# Mutating a nanobody against a bacterial antibiotic biosynthesis monooxygenase

Target, antibiotic biosynthesis monooxygenase: MHLPDCIIIKPAETMIKLGLLITLEAKPGKEAEVEAFLKSALPLAQNEPDTINWYATKINANTFGIFDTFIDEQGRQAHLKGPIAAALMAKANDLLIKPPLIEPIDLLVSK

Starting nanobody, numbered sequentially along the chain: QVQLQESGGGLVQPGGSLRLSCAASGTDSSLNYAGWYRQAPGKERELVASIYLEEYIFYAESVEGRFTISRDNVKNTLYLQMNSLKPEDTAMYYCRDEGYDSWGQGTQVTVSS

Here is the predicted structure of the unmutated complex.
């Protein structure tokens, strides 16, 4: 028996090409509050259709981060104007040693 | 994409004032994550002031109380009002849009007798 002649070609996958790396340095004594803020933001991230992946990270005792990904610049800028960003900036002076470090990045490859 | 152009630098005596302007143009020139940086000779570039989302303002300790950052949403222009200038404020001043990681060319501020 011969296998089917046609190859089922999946639709081209949407390439996720853009990301953000956000670094947060907590003030002494505010580390638990930064962690709690990041955990509480998950439902907001889930409601952002143009934010494809969203990861909140703990890098060390006082340093936290967000890594998130987007298909295009419109999606990245929508996230930067969104409710997570607004809530973070509203708390930054109370929680952080300095303003969040905001690094737009290109994704070279992903799986 | 955003293009940034600074102006307003110059030579001024200690105690004087200058107002820097940064005009934004391009596909998204709204300046939602904008700031001023400076680099003095022999020093690393440092943040001077930033304004995020129209309302969240940060100042370097060395300039707080003397400098005021602001923006004009109609003109898409970021400003830095610099008062009570000191020789230590001498530097190249750069406008940056952090949301696009875009920099202007810079404008020189020189505070000297």
């Amino acid at each position: 028996m011969h296998l089917p002649d046609c190859i089922i070609i999946k639709p081209a996958e949407t390439m996720i090409k853009l990301g953000l790396l956000i670094t947060l340095e907590a003030k002494p004594g505010k580390e638990a509050e930064v962690e709690a803020f990041l955990k509480s933001a998950l439902p907001l991230a889930q409601n952002e259709p143009d934010t494809i992946n969203w990861y909140a990270t703990k890098i060390n005792a006082n340093t936290f981060g967000i890594f998130d990904t987007f298909i295009d610049e419109q999606g990245r800028q929508a996230h930067l104007k969104g409710p997570i960003a607004a809530a973070l900036m509203a708390k930054a002076n109370d929680l952080l040693i300095k303003p969040p470090l905001i690094e737009p990045i290109d994704l070279l490859v992903s799986k | 994409q955003v293009q940034l152009q600074e102006s307003g630098g110059g030579l001024v005596q200690p105690g004087g004032s200058l107002r820097l302007s940064c005009a934004a143009s391009g596909t998204d020139s709204s300046l939602n994550y904008a700031g001023w940086y400076r680099q003095a000779p022999g020093k690393e570039r440092e943040l001077v002031a930033s304004i995020y989302l129209e309302e969240y303002i940060f100042y370097a300790e060395s300039v707080e109380g003397r400098f005021t950052i602001s923006r004009d949403n109609v003109k898409n222009t970021l400003y830095l009002q610099m008062n009570s200038l000191k020789p230590e404020d001498t530097a190249m001043y750069y406008c940056r849009d952090e949301g696009y990681d875009s920099w202007g060319q810079g404008t020189q501020v020189t505070v000297s007798s």

All structures and effects described here were computed, not measured by experiment.

## Phe58Met

Phe58, in the nanobody's CDR2, rested against target Ala92, Asn93 and Pro99. Phe58Met probably made no real difference to predicted affinity, and the starting sequence remained the working design. Methionine kept only the Pro99 contact, while neighboring CDR2 residues adjusted theirs. A flexible nonpolar chain apparently sufficed here.

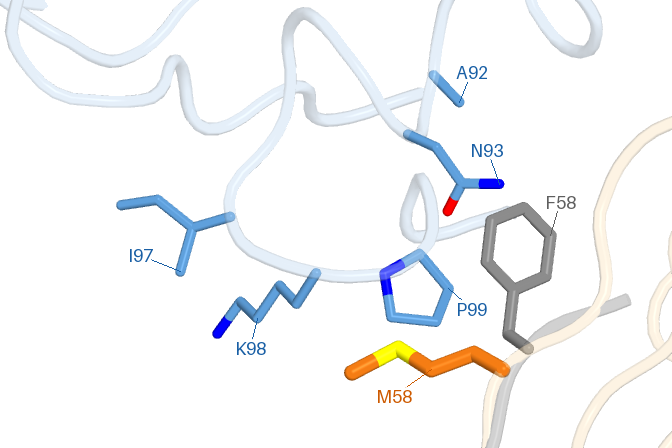
Phe58Met near target Ala92, Asn93 and Pro99, with the old side chain gray, the new one orange and target residues blue. Here and below, any dashes link polar atoms that lie close in one sampled model; only those that persist from model to model count as bonds in the text.

## Leu53His/Tyr100Glu

Binder Leu53 touched target Lys81 and Ala86, while Tyr100, in CDR3, lay against target Glu73 and Gln77. Predicted binding fell sharply, and no reliable complex emerged. Histidine made a nonpolar contact more polar, and glutamate may have been repelled by Glu73; either could have been responsible.

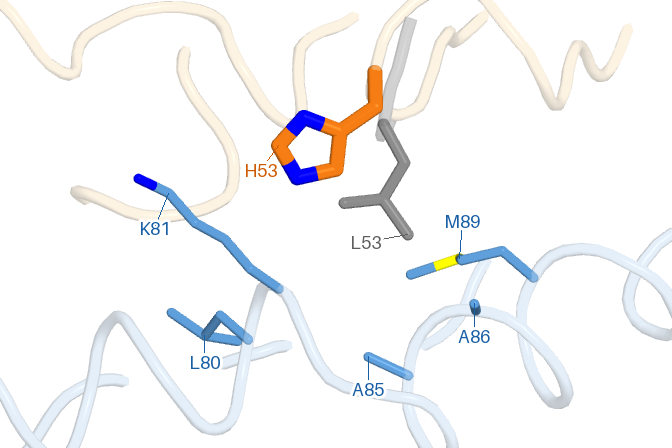
Leu53His beside target Lys81, Ala86 and Met89.

## Arg96Tyr

Arg96, in CDR3, only grazed target Ile102. Arg96Tyr seemed to diminish modelled affinity. Tyrosine made no consistent target contact, although binder Glu98 gained packing and a hydrogen bond to the backbone of target Ile102. These contacts did not explain the loss.

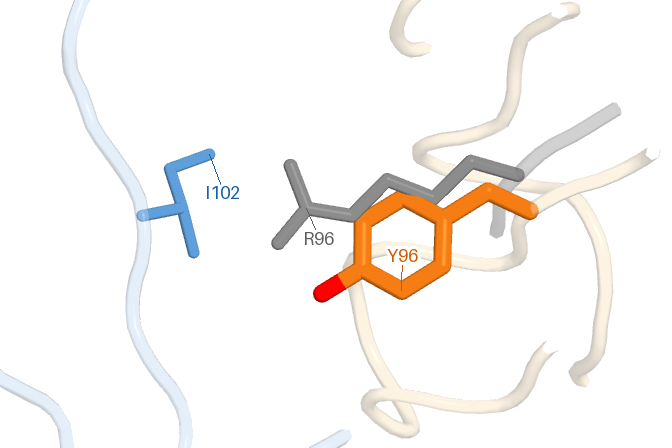
Arg96Tyr near target Ile102.

## Tyr56Phe/Arg96Trp

Binder Tyr56 leaned on Met89 and Ala90 in a target helix, and Arg96 brushed target Ile102. With both mutations, the predicted association deteriorated badly, leaving the binding geometry uncertain. An aromatic residue at 96 had already been unfavorable, so the missing hydroxyl at 56 could not be singled out.

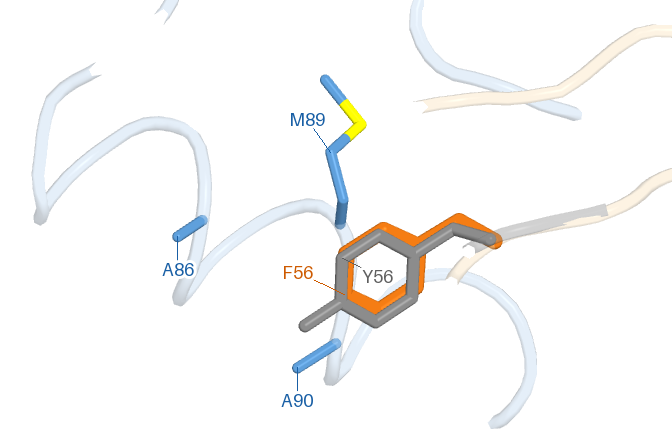
Tyr56Phe near target Ala86, Met89 and Ala90, with the variant overlaid on the working design's pose.

## Tyr33Pro/Tyr52Phe

Tyr33, in CDR1, hydrogen-bonded to the backbone of target Leu80 and packed against Leu80, Met89 and Ile102. Binder Tyr52 touched target Met89 and Pro99. The calculations suggested that this pair greatly weakened binding, and they gave no dependable pose. Proline removed both the ring and the hydroxyl at 33, plausibly the larger disturbance, though the two effects were not separated.

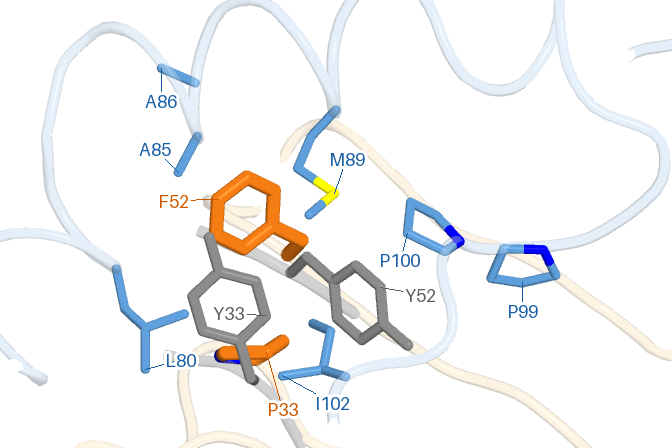
Tyr33Pro/Tyr52Phe near target Leu80, Met89, Pro99 and Ile102, with the variant overlaid on the working design's pose.

## Leu53Phe/Tyr56Ile

Both CDR2 residues faced the target's helical surface, Leu53 at Lys81 and Ala86, Tyr56 at Met89 and Ala90. The predicted result was a large loss of affinity, with no well-defined complex. Both replacements were hydrophobic, so shape may have mattered more than nonpolar character alone.

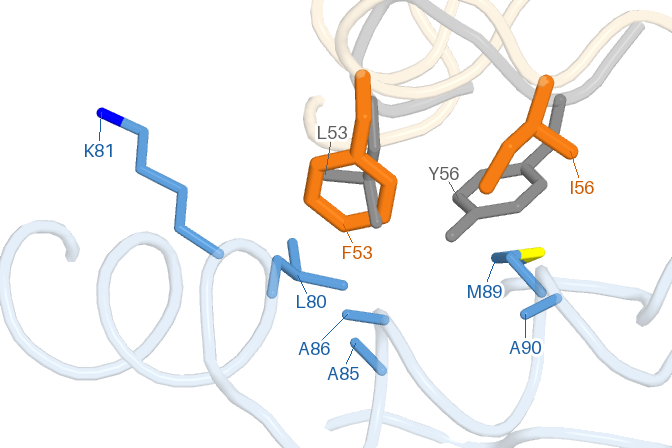
Leu53Phe/Tyr56Ile beside target Lys81, Ala86, Met89 and Ala90.

## Gly99Pro

Binder Gly99 formed a hydrogen bond through its backbone to target Gln77. Gly99Pro moved predicted binding downward. Proline packed against target Leu80, but the Gln77 bond disappeared, as did the contact between binder Asn32 and target Lys81. Proline lacks an amide hydrogen and restricts the backbone, which may have cost more than its packing returned.

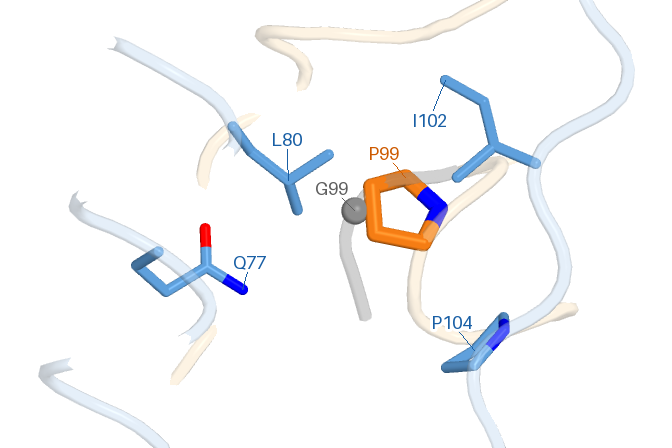
Gly99Pro near target Gln77 and Leu80.

## Tyr52Leu

Binder Tyr52 bridged Met89 in a target helix and Pro99 in a target loop. Tyr52Leu appeared to reduce computed affinity severely, and the nanobody could not be placed with confidence. A branched chain was perhaps a poor substitute for a flat ring between these residues.

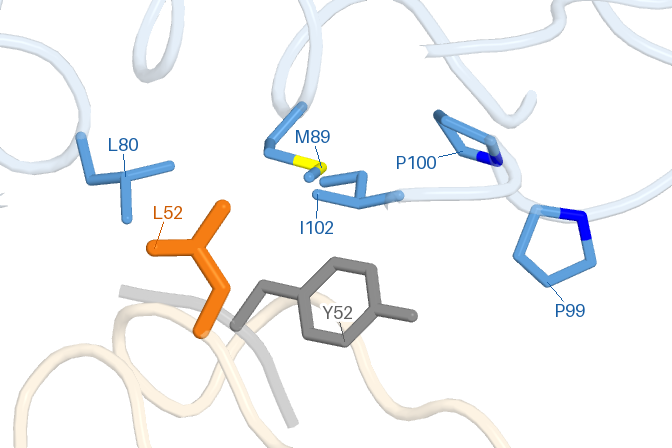
Tyr52Leu near target Met89 and Pro99.

## Tyr52Ala

The same bridge between target Met89 and Pro99 was cut back to a methyl group. The modelled association deteriorated, though less than with leucine. Alanine still touched Met89 but not Pro99, and binder Phe58 lost target Ala92 and Asn93. Leaving a gap may have been less disruptive than filling it with the wrong shape.

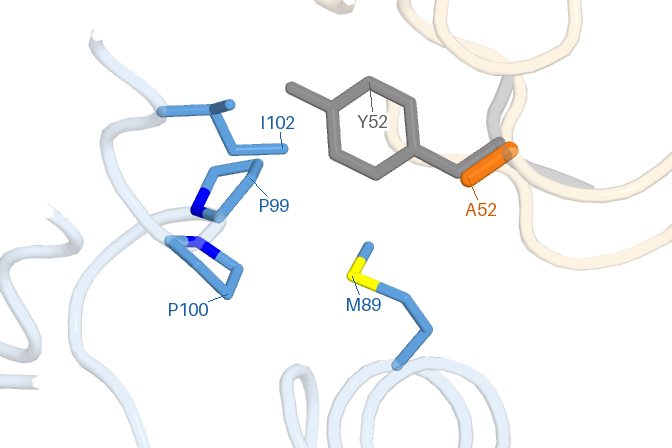
Tyr52Ala near target Met89 and Pro99.

## Gly99Phe

Binder Gly99 had engaged target Gln77 using its backbone alone. Gly99Phe was predicted to weaken binding drastically, and no credible pose was found. The bulky ring probably lacked room where CDR3 approached the target helix.

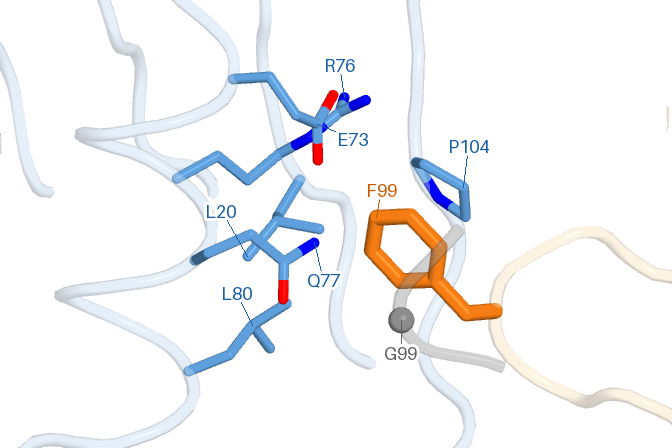
Gly99Phe among target Glu73, Gln77, Leu80 and Pro104.

## Tyr33Val

Binder Tyr33 combined its bond to the target's Leu80 backbone with packing on Leu80, Met89 and Ile102. Tyr33Val probably meant a major loss of predicted affinity, and the complex became poorly defined. Valine is short and has no hydroxyl, so this single mutation suggested that the site needed tyrosine's reach, its hydrogen bond, or both.

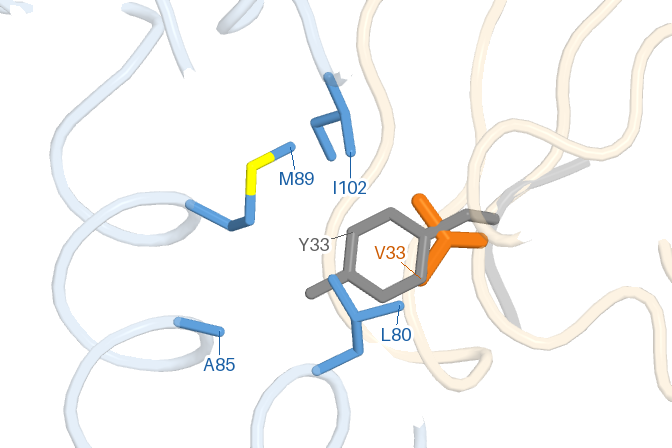
Tyr33Val near target Leu80, Met89 and Ile102.

## Asp101Asn

Asp101, in CDR3, sat against Pro104 in a target strand. Asp101Asn moved predicted binding upward, and this candidate became the working design. Asparagine kept the same contact, so packing did not explain the gain. Removing a negative charge may have helped beside a nonpolar proline in an acidic stretch of the target.

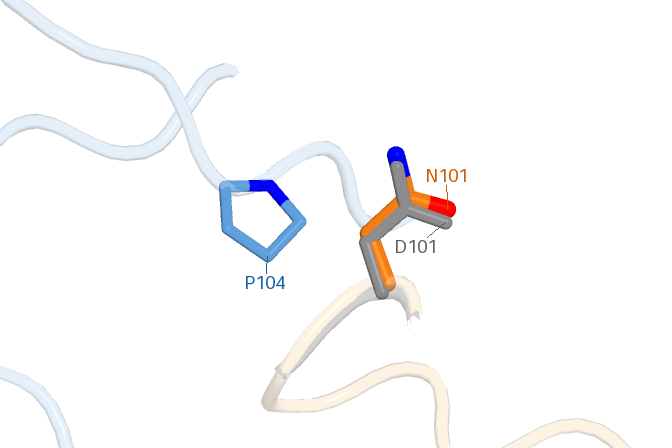
Asp101Asn beside target Pro104.

## Tyr56Arg

Binder Tyr56 covered target Met89 and Ala90. Tyr56Arg seemed to diminish computed affinity greatly relative to the new working design. Arginine kept the Met89 contact and hydrogen-bonded to its backbone, but lost Ala90, while binder Phe58 lost target Ala92 and Asn93. The new bond apparently could not make up for poorer packing along the helix.

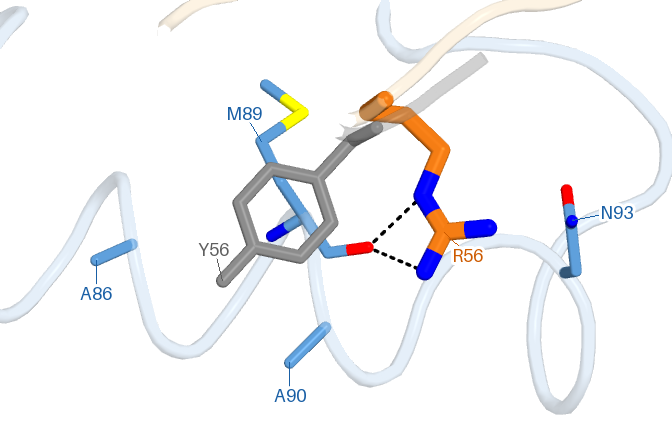
Tyr56Arg near target Met89, Ala90 and Asn93.

## Asn32Leu/Gly99Ala

Asn32, in CDR1, touched target Lys81, and binder Gly99 made its backbone bond to target Gln77. With this pair, the predicted association improved, and both mutations entered the working design. Leu32 packed on Lys81, while Ala99 lightly touched target Glu73, Gln77, Leu80 and Pro104. Binder Asp28 gained a salt bridge to Lys81, and Leu53 reached target Met89. Leucine may have suited lysine's hydrocarbon stem, and a methyl group may have fitted where larger rings had not, but neither mutation was tested alone.

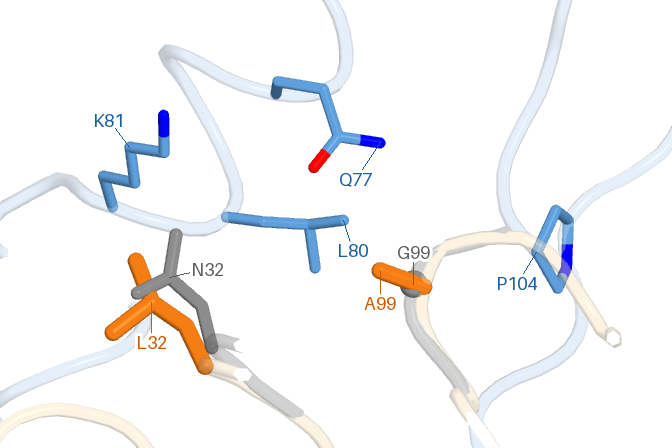
Asn32Leu/Gly99Ala near target Gln77, Leu80, Lys81 and Pro104.

## Glu98Ser

Glu98, in CDR3, made only glancing contact with target Ile102 and Pro104. Glu98Ser was predicted to strengthen binding and joined the working design. Serine's contacts were just as light, but others shifted. Binder Tyr52 gained target Pro100 and Ile102, Tyr56 exchanged target Ala90 for Ala92, and Tyr33 and Leu53 lost target Met89 and Ala86, respectively. As at 101, shedding an acidic group near this strand may have helped.

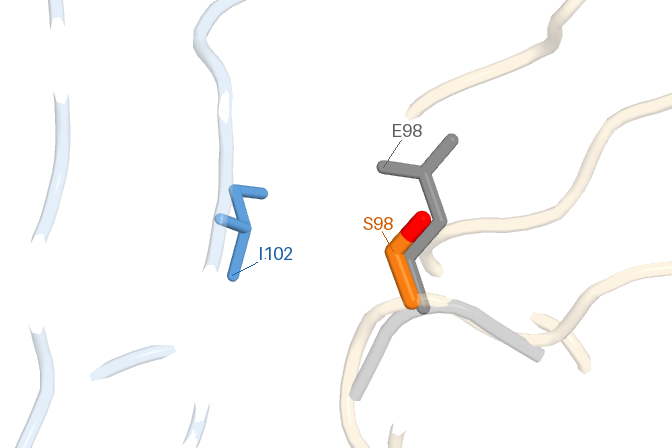
Glu98Ser near target Ile102.

## Tyr33Asn/Ser50Phe

Binder Tyr33 still bonded to the target's Leu80 backbone and packed on Leu80 and Ile102, while Ser50, in CDR2, skimmed target Pro99. The prediction was a steep loss of affinity, without a trustworthy pose. Asparagine can form hydrogen bonds but probably lacked the reach, in keeping with the other replacements at 33. Phenylalanine may also have crowded the interface.

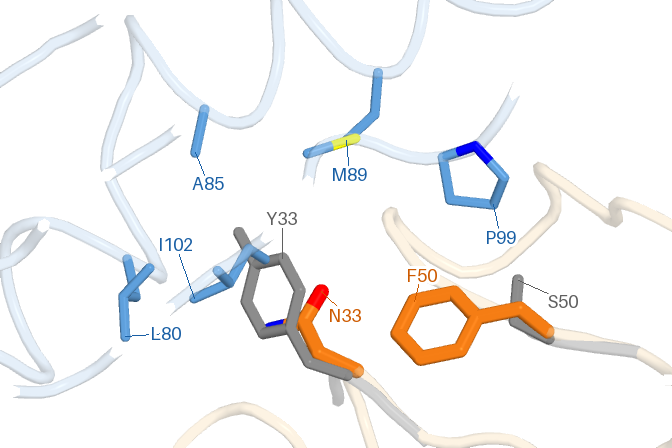
Tyr33Asn/Ser50Phe near target Leu80, Pro99 and Ile102, with the variant overlaid on the working design's pose.

## What the target wants from a binder

The best design carried Asn32Leu/Glu98Ser/Gly99Ala/Asp101Asn. It was predicted to bind far better than the starting nanobody, with a confidently modelled interface.

Its sequence: QVQLQESGGGLVQPGGSLRLSCAASGTDSSLLYAGWYRQAPGKERELVASIYLEEYIFYAESVEGRFTISRDNVKNTLYLQMNSLKPEDTAMYYCRDSAYNSWGQGTQVTVSS

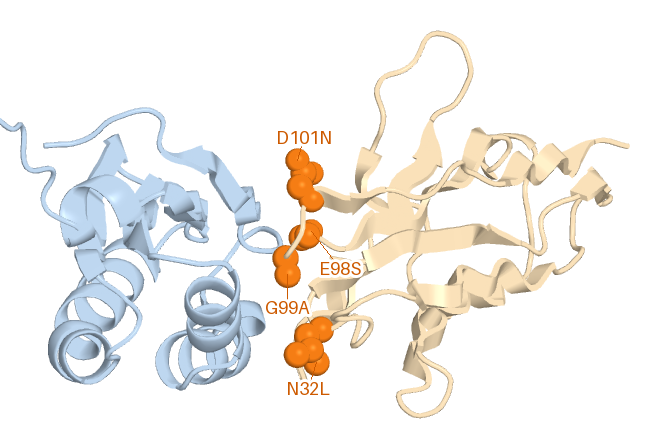
The final complex, with the target pale blue, the nanobody pale orange and the mutated side chains as orange spheres.

The predictions favored keeping three binder tyrosines over the target's largely nonpolar patch. In the final model, Tyr33 bonded to the target's Leu80 backbone and packed on Leu80 and Ile102. Tyr52 spanned target Met89, Pro99, Pro100 and Ile102, and Tyr56 covered target Met89, Ala92, Asn93 and Pro99. Binder Leu47, Leu53 and Phe58 added nonpolar packing around them, with methionine tolerated at 58, and Glu55 bonded to the backbone of target Ala90.

At target Lys81, the favored arrangement paired binder Leu32 along the side chain with Asp28 at its charge. In CDR3, the predictions favored small or uncharged replacements: serine at 98, asparagine at 101 against target Pro104, and alanine at 99, whose backbone bonded to target Gln77 in the final model. Binder Tyr100 remained against target Glu73 and Gln77.

The predictions argued against replacing the tyrosines at binder positions 33, 52 and 56, placing aromatic residues at 96, using proline or a bulky ring at 99, and keeping acidic side chains at 98 and 101.